A short stretch of helix on this acyl carrier protein from Actinomycetes presents small hydrocarbon side chains among polar and charged ones, with a tryptophan in a nearby loop. A binder has to cover the greasy parts of such a surface without depriving the polar groups of water or a partner.

The target sequence was: MNQAVNQVVISDKVVAVIAGMFETSPDLLEWDMRLVDDLGLDSTSALELLMRIEDETGIEFDDDTLEQRHFETVGSLVGYTLDQLKG

The starting binder, a nanobody (VHH), was: QVQLQESGGGLVQAGGSLRLSCAASGNISSLASMGWYRQAPGKEREFVAGIVGPEYTDYADSVKGRFTISRDNAKNTVYLQMNSLKPEDTAVYYCAVMRLADLDSDEVIVYWGQGTQVTVSS

Backbone model:
């Protein structure tokens, strides 16, 4: 029960951060949207995106586990963030 | 604003299977978290299964290995495949949509369906 609720909070916060950063609505995002090709992520905005997600969620990302594949899509970034809750 | 319609409930013999469906409509994101709860007579409503984010799923211990939640994101529809049903699974099953109330909050709003009865006879 409490685990599922926490994960809903984290998932929705990450989606909202992505939507806000790329000046769109959460309702217009899809899990398979590509952060680079569809939304325009670049190396500078990737760092800012991570910082905003950490600030909003309170999760501290592990630089050793973060890989480029986690930035492929909206879904992959949300999934990575949810995986950090386990730690 | 958010409307949930469950279907697929009914009467089944122990050991049998049922598949529940829930279609969500109204002002709801295709990224919304969805799940299933149930309430047996004389008991509080309890969590059964949920799907959060792109593929995170969670299950109550009592149904692990027997129930499978899935969703069709294009249709805002969630499913619960229930196998190896037991009389203890008898309950009204409720679909739920869960969302963060706003970005400044850790409060989750839950939208409920009207429920569908599942009865498992021995």
């Amino acid at each position: 029960m409490n685990q599922a609720v926490n994960q809903v909070v984290i998932s929705d916060k990450v989606v909202a951060v992505i939507a806000g950063m790329f000046e769109t609505s959460p309702d217009l995002l899809e899990w398979d949207m590509r952060l680079v090709d569809d939304l325009g992520l670049d190396s500078t905005s990737a760092l800012e995106l991570l910082m905003r997600i950490e600030d909003e969620t309170g999760i501290e990302f592990d630089d050793d586990t973060l890989e480029q594949r986690h930035f492929e899509t909206v879904g992959s970034l949300v999934g990575y963030t949810l995986d950090q809750l386990k730690g | 604003q958010v409307q949930l319609q469950e279907s697929g409930g009914g009467l089944v013999q122990a050991g049998g299977s049922l598949r529940l469906s829930c279609a969500a409509s109204g002002n709801i994101s295709s990224l919304a978290s969805m799940g299933w709860y149930r309430q047996a007579p004389g008991k509080e409503r309890e969590f059964v299964a949920g799907i959060v984010g792109p593929e995170y799923t969670d299950y109550a211990d009592s149904v692990k290995g027997r129930f499978t939640i899935s969703r069709d994101n294009a249709k805002n529809t969630v499913y619960l495949q229930m196998n190896s049903l037991k009389p203890e699974d008898t309950a009204v099953y409720y679909c739920a949509v869960m969302r963060l109330a706003d970005l400044d909050s850790d409060e989750v709003i839950v939208y409920w369906g009207q429920g569908t009865q599942v009865t498992v006879s021995s």

All structures and outcomes here were computed, so they are predictions of binding and not measurements. Numbering runs sequentially along each chain, without an antibody scheme, and residues belong to the binder unless marked as the target's.

In the starting model, CDR1 and CDR2 reached target Val8 and Trp31, CDR3 lay along the helix from target Val5 to Lys13, and the framework met target Met1. Each mutant was made from the best design so far, called the baseline, and compared with it.

The first mutant combined Pro54 to Leu, Leu103 to Phe and Ser105 to Asn. Pro54 in CDR2 had rested on target Trp31, Gly75 and Val78, while in CDR3 Leu103 met target Lys13 and Glu56, and Ser105 grazed that lysine. Predicted binding was essentially unchanged, and the baseline stayed. Leu54 kept only target Trp31, Phe103 lay against target Lys13 and Ala16, and Asn105 had no lasting partner. A new hydrogen bond from Tyr56 to the backbone of target Gly79 may have offset the losses.

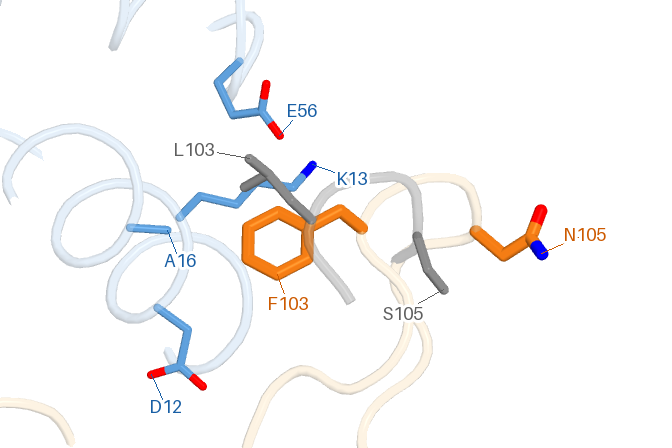
Leu103 to Phe and Ser105 to Asn near target Asp12, Lys13, Ala16 and Glu56, with old side chains gray, new ones orange and target residues blue. Dashes in these pictures mark polar contacts in a single prediction; some don't hold up in repeat predictions, and the text doesn't count them.

Next came Ala32 to Pro, Gly50 to Leu and Val108 to Leu, one in each CDR. Ala32 and Gly50 had made no consistent contact, and Val108 had touched target Val5 and Val8. This mutant outperformed the start in silico and became the baseline. Pro32 brushed target Trp31, Leu50 covered target Ala4 and Gln7, and Leu108 extended to target Val9. Ser30 also gained a hydrogen bond to the backbone of target Asp27. The added hydrocarbon plausibly buried more of the helix, although this comparison could not apportion the credit.

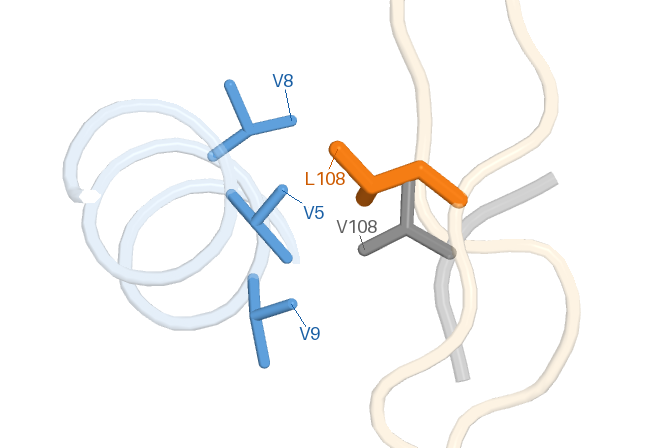
Val108 to Leu beside target Val5, Val8 and Val9.

The reversion Leu50 to Gly removed the side chain lying on target Ala4 and Gln7. It was predicted to impair binding severely, so leucine stayed. Gly50 had no stable contact, Phe47 lost target Ala4, and Asp58 lost its hydrogen bond to target Gln7. A single reversion shows what one residue contributes in its setting, and here leucine appeared both to fill space against the helix and to support its neighbors' contacts.

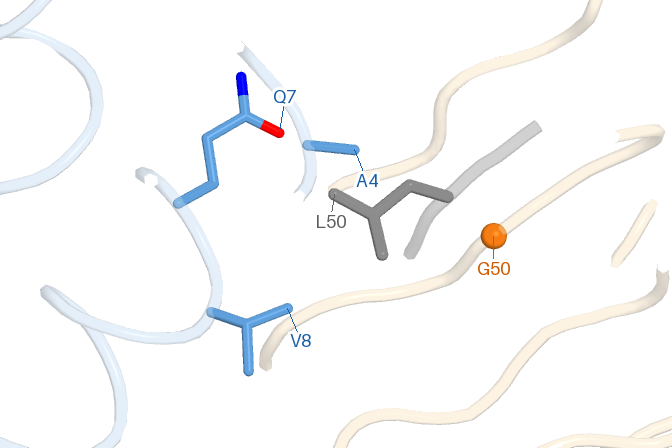
Leu50 to Gly with target Ala4, Gln7 and Val8.

Another mutant carried Leu50 to Ile, Leu103 to His and Leu108 to Trp. On the target, these leucines had touched Ala4 and Gln7, Lys13 and Ala16, and Val5, Val8 and Val9, respectively. The combination underperformed in silico and was dropped. Ile50 lost target Gln7, His103 lost target Lys13, and Trp108, despite its size, lost target Val9. Poorer shape matching was a likely cause, but no one mutation could be blamed.

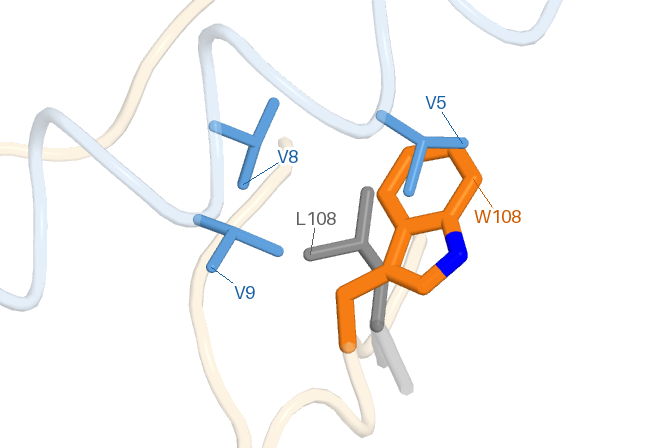
Leu108 to Trp alongside target Val5, Val8 and Val9.

Leu100 to Met altered a CDR3 residue that sat against target Val9, Asp12 and Lys13 and formed a backbone hydrogen bond to that aspartate. The prediction hardly moved, and leucine was retained. Methionine reproduced all these contacts, although Leu108 slipped off target Val9. A flexible hydrophobic side chain of similar size could apparently do the same job.

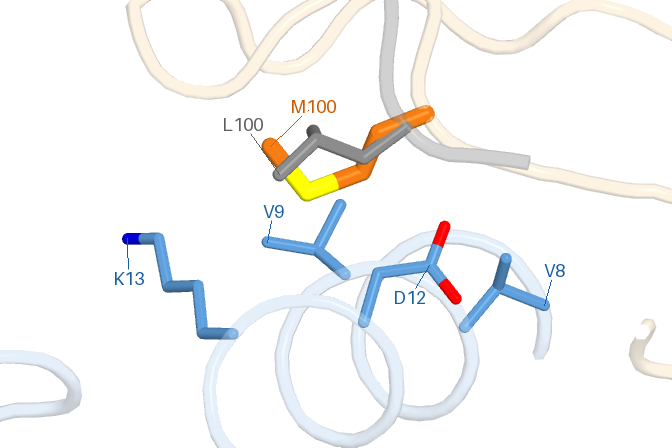
Leu100 to Met among target Val8, Val9, Asp12 and Lys13.

In CDR2, Val52 to Ile added a carbon to a side chain that in this baseline touched only target Leu82. The mutation was predicted to improve binding and was carried forward. Ile52 kept that contact and also reached target Gln7, Val8, Ser11 and Trp31, while Leu108 lost target Val9. In this background, the extra reach probably helped bridge the target's helices and loop while preserving valine's branched shape.

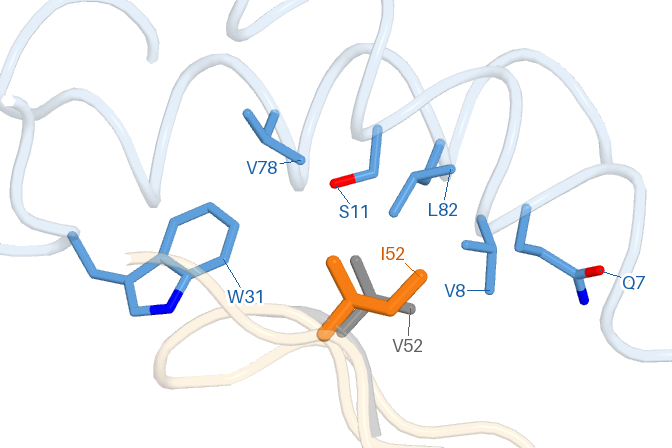
Val52 to Ile with target Gln7, Val8, Ser11, Trp31, Val78 and Leu82.

Arg99 to Pro replaced a CDR3 residue that only skimmed target Val8 and Asp12. In silico the mutant underperformed, and Arg99 remained. Pro99 still grazed target Asp12, but its neighbor Leu100 left target Val9 for target Val15 and Pro26, and the backbone hydrogen bond to target Asp12 passed from Leu100 to Ala101. Proline restricts the backbone and lacks an amide hydrogen, so it may have changed how the loop sat, even from a position with little contact of its own.

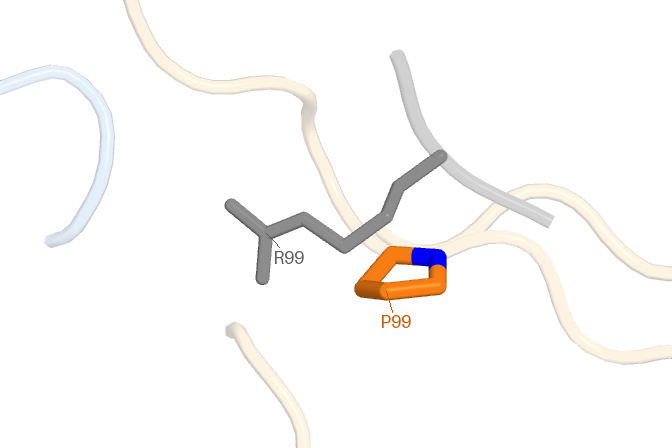
Arg99 to Pro, with the old binder laid onto the new pose and no target residue near enough to draw.

Ser33 to Met lengthened a small CDR1 residue resting against target Val8. Predicted binding was impaired, and the mutation was discarded. Met33 touched target Ser11, Asp12 and Trp31 as well as the valine, so the contacts alone did not explain the result. Crowding, or shielding of the aspartate from water, may have cost more than the added surface returned.

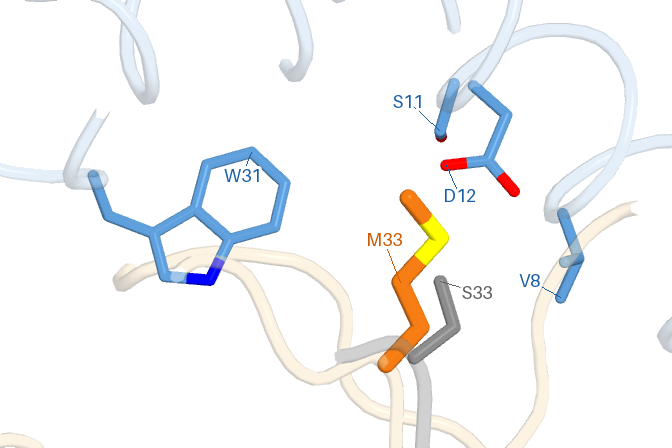
Ser33 to Met near target Val8, Ser11, Asp12 and Trp31.

Also in CDR1, Leu31 to Thr put a smaller, more polar residue where leucine had met target Val15, Leu29, Glu30 and Trp31. This outperformed the baseline in silico and replaced it. Thr31 gave up target Leu29 but kept the rest, Pro32 settled onto target Trp31, and Asp106 gained target Val9. One reading is that the shorter side chain let CDR1 seat more closely, with a hydroxyl suited to the partly polar target loop.

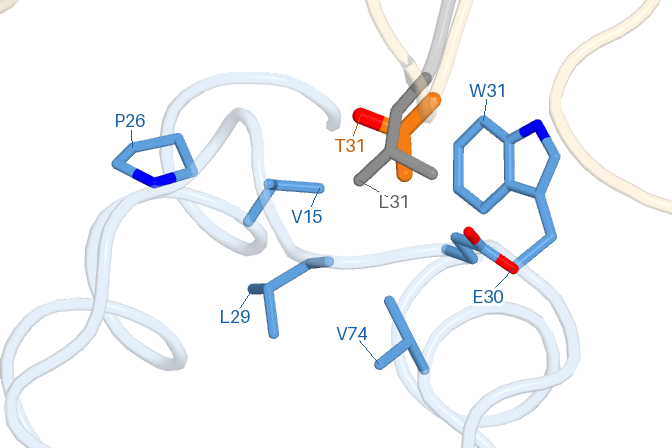
Leu31 to Thr beside target Val15, Leu29, Glu30 and Trp31.

Ile52 to Phe, Pro54 to Tyr and Asp106 to Phe then introduced aromatic rings together. Ile52 had occupied the space among target Gln7, Val8, Ser11, Trp31 and Leu82, and Pro54 had touched target Trp31 and Gly75. Asp106 had lain on target Val9 and formed a salt bridge with target Lys13. The mutant underperformed by a wide margin in silico and was set aside. Phe52 lost target Trp31, Tyr54 merely brushed target Asp32, and Phe106 kept the valine but could not pair with the lysine. Excess bulk in CDR2 and the missing charge were both plausible causes.

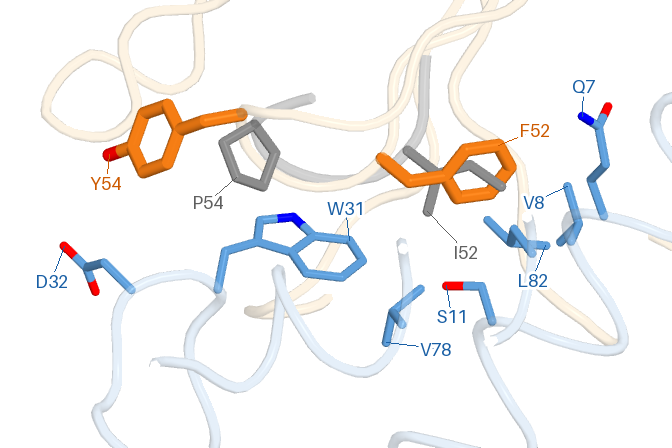
Ile52 to Phe and Pro54 to Tyr with target Gln7, Val8, Ser11, Trp31, Asp32 and Leu82.

The following mutant joined Thr31 to Ile, Tyr59 to Phe and Arg99 to Leu. Thr31 had contacted target Val15, Glu30 and Trp31, Tyr59 in CDR2 had made a backbone hydrogen bond to target Gln3, and Arg99 had lightly touched target Val8 and Asp12. Together they were predicted to impair binding, and none was kept. Phe59 lost the hydrogen bond, while Leu99 stayed peripheral. Ile31 regained target Leu29, but Ser30 lost its hydrogen bond to that residue's backbone and Pro32 loosened from target Trp31. This echo of Leu31 suggested that a larger residue here hindered its neighbors, though the other mutations could have contributed.

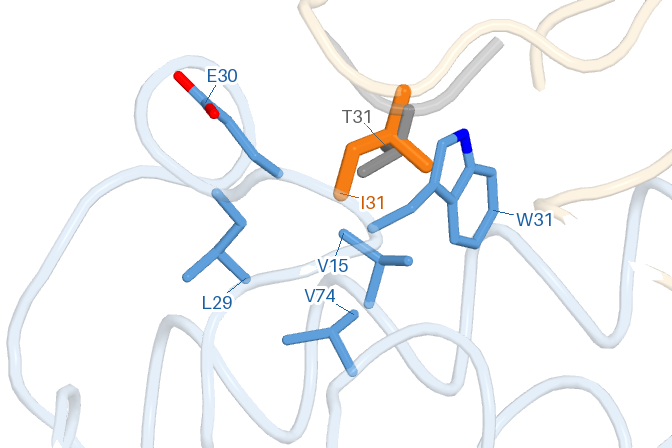
Thr31 to Ile near target Val15, Leu29, Glu30 and Trp31.

Tyr59 to Phe appeared again, now with Pro54 to Val and Leu108 to Ile. Tyr59 had bonded to target Gln3, Pro54 had met target Trp31 and Gly75, and Leu108 had covered target Val5 and Val8. The computed outcome was about level, leaving the baseline in place. Phe59 kept the backbone bond this time, Ile108 held both valines, and Val54 made no lasting contact. The proline's contacts therefore seemed dispensable, and Phe59 looked less likely to have caused the preceding setback.

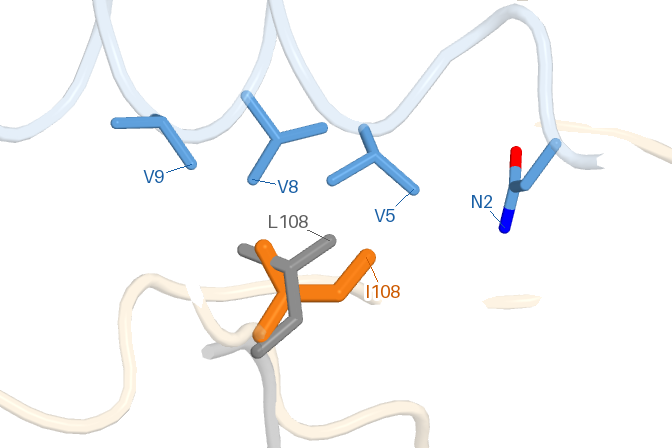
Leu108 to Ile with target Asn2, Val5, Val8 and Val9.

Leu108 to Ile was also combined with Asp58 to Asn and Leu103 to Asp. Leu108 had lain on the same target valines, Asp58 in CDR2 had hydrogen-bonded to target Gln3 and Gln7, and Leu103 had touched target Ala16. In silico this mutant roughly matched the baseline and was not adopted. Ile108 kept its partners, Asn58 only grazed target Gln7, and Asp103 lost steady contact. The lost hydrogen bonds may have been worth little because water can satisfy exposed polar groups equally well.

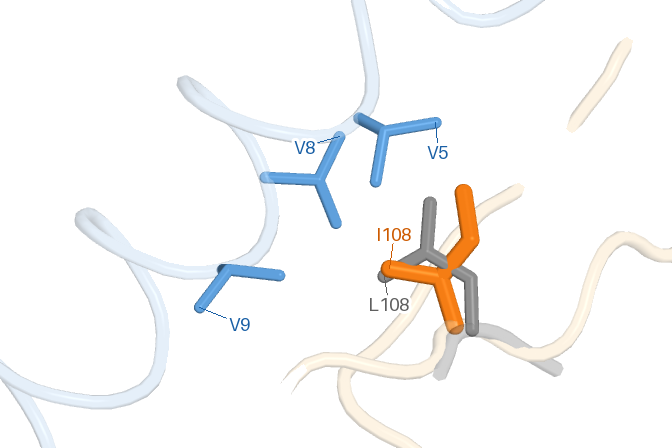
Leu108 to Ile beside target Val5, Val8 and Val9.

Tyr59 to Glu placed a charge at a position whose only contact had been the backbone hydrogen bond to target Gln3. It made no appreciable difference to predicted binding, and tyrosine stayed. Glu59 had no persistent target partner, which suggested that neither the ring nor that bond mattered much.

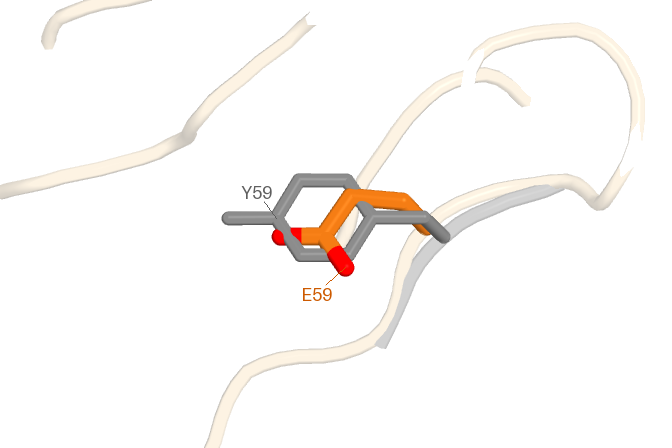
Tyr59 to Glu, with no target residue close enough to be drawn.

Ile52 to Phe was then made alone, at the position bordered by target Gln7, Val8, Ser11, Trp31 and Leu82. It was predicted to impair binding greatly and was rejected. Phe52 touched the same residues, but Pro54 lost target Gly75, Tyr56 traded target Gln7 for target Gly79, and Tyr59 lost its bond to target Gln3. The ring probably displaced the surrounding loop, and it could have accounted for much of the earlier aromatic mutant's decline.

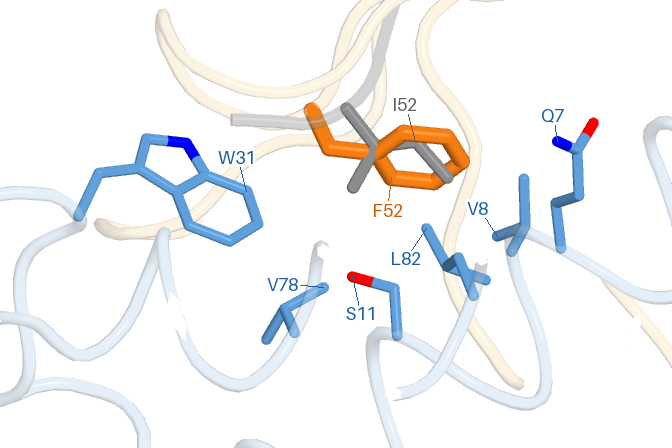
Ile52 to Phe among target Gln7, Val8, Ser11, Trp31, Val78 and Leu82.

Ile52 to Val shortened the same side chain, starting from the same contacts. Predicted binding stayed about the same, and isoleucine was retained. Val52 touched only target Trp31 and Leu82, so the contacts did not explain why isoleucine's earlier advantage failed to reappear. Thr31 had arrived in the meantime, and the reseated CDR1 may have made the extra carbon less valuable.

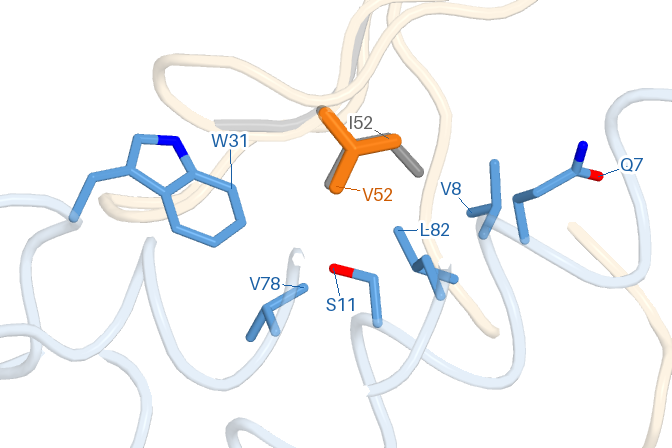
Ile52 to Val with target Gln7, Val8, Ser11, Trp31, Val78 and Leu82.

The best design overall carried Leu31 to Thr, Ala32 to Pro, Gly50 to Leu, Val52 to Ile and Val108 to Leu. It far outperformed the start in silico, and its interface was modelled with confidence.

Its sequence was: QVQLQESGGGLVQAGGSLRLSCAASGNISSTPSMGWYRQAPGKEREFVALIIGPEYTDYADSVKGRFTISRDNAKNTVYLQMNSLKPEDTAVYYCAVMRLADLDSDELIVYWGQGTQVTVSS

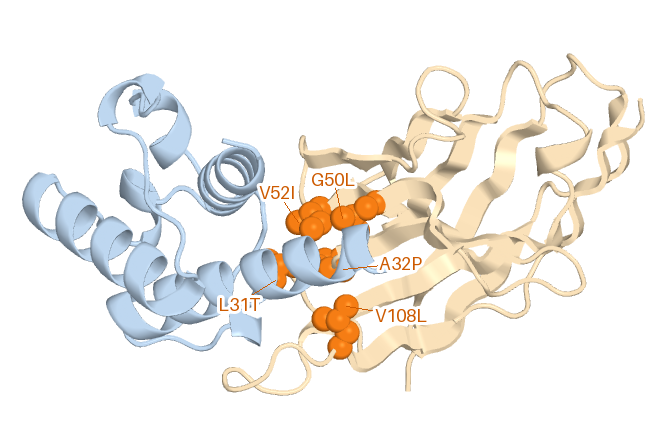
The whole final complex, with the target pale blue, the binder pale orange and side chains that differ from the start as orange spheres.

The predictions favored a binder that covered the target's first helix with medium-sized aliphatic side chains. The clearest preferences were for leucine at position 50, over target Ala4 and Gln7, and a compact branched residue, isoleucine or valine, at 52, by target Trp31 and Leu82. In CDR3, leucine or methionine served at 100 and leucine or isoleucine at 108. Asp106 paired with target Lys13, although that salt bridge was never tested alone. In CDR1, the predictions favored small residues, threonine at 31 and serine at 33, on either side of a proline resting on target Trp31. Positions 54, 58, 59 and 103 tolerated some substitution. The changes to avoid were glycine at 50, phenylalanine at 52, methionine at 33, proline at 99 and a return to a large hydrophobic residue at 31. On this surface, predicted binding depended more on side chains that fitted and left their neighbors seated than on how much of the target each one touched.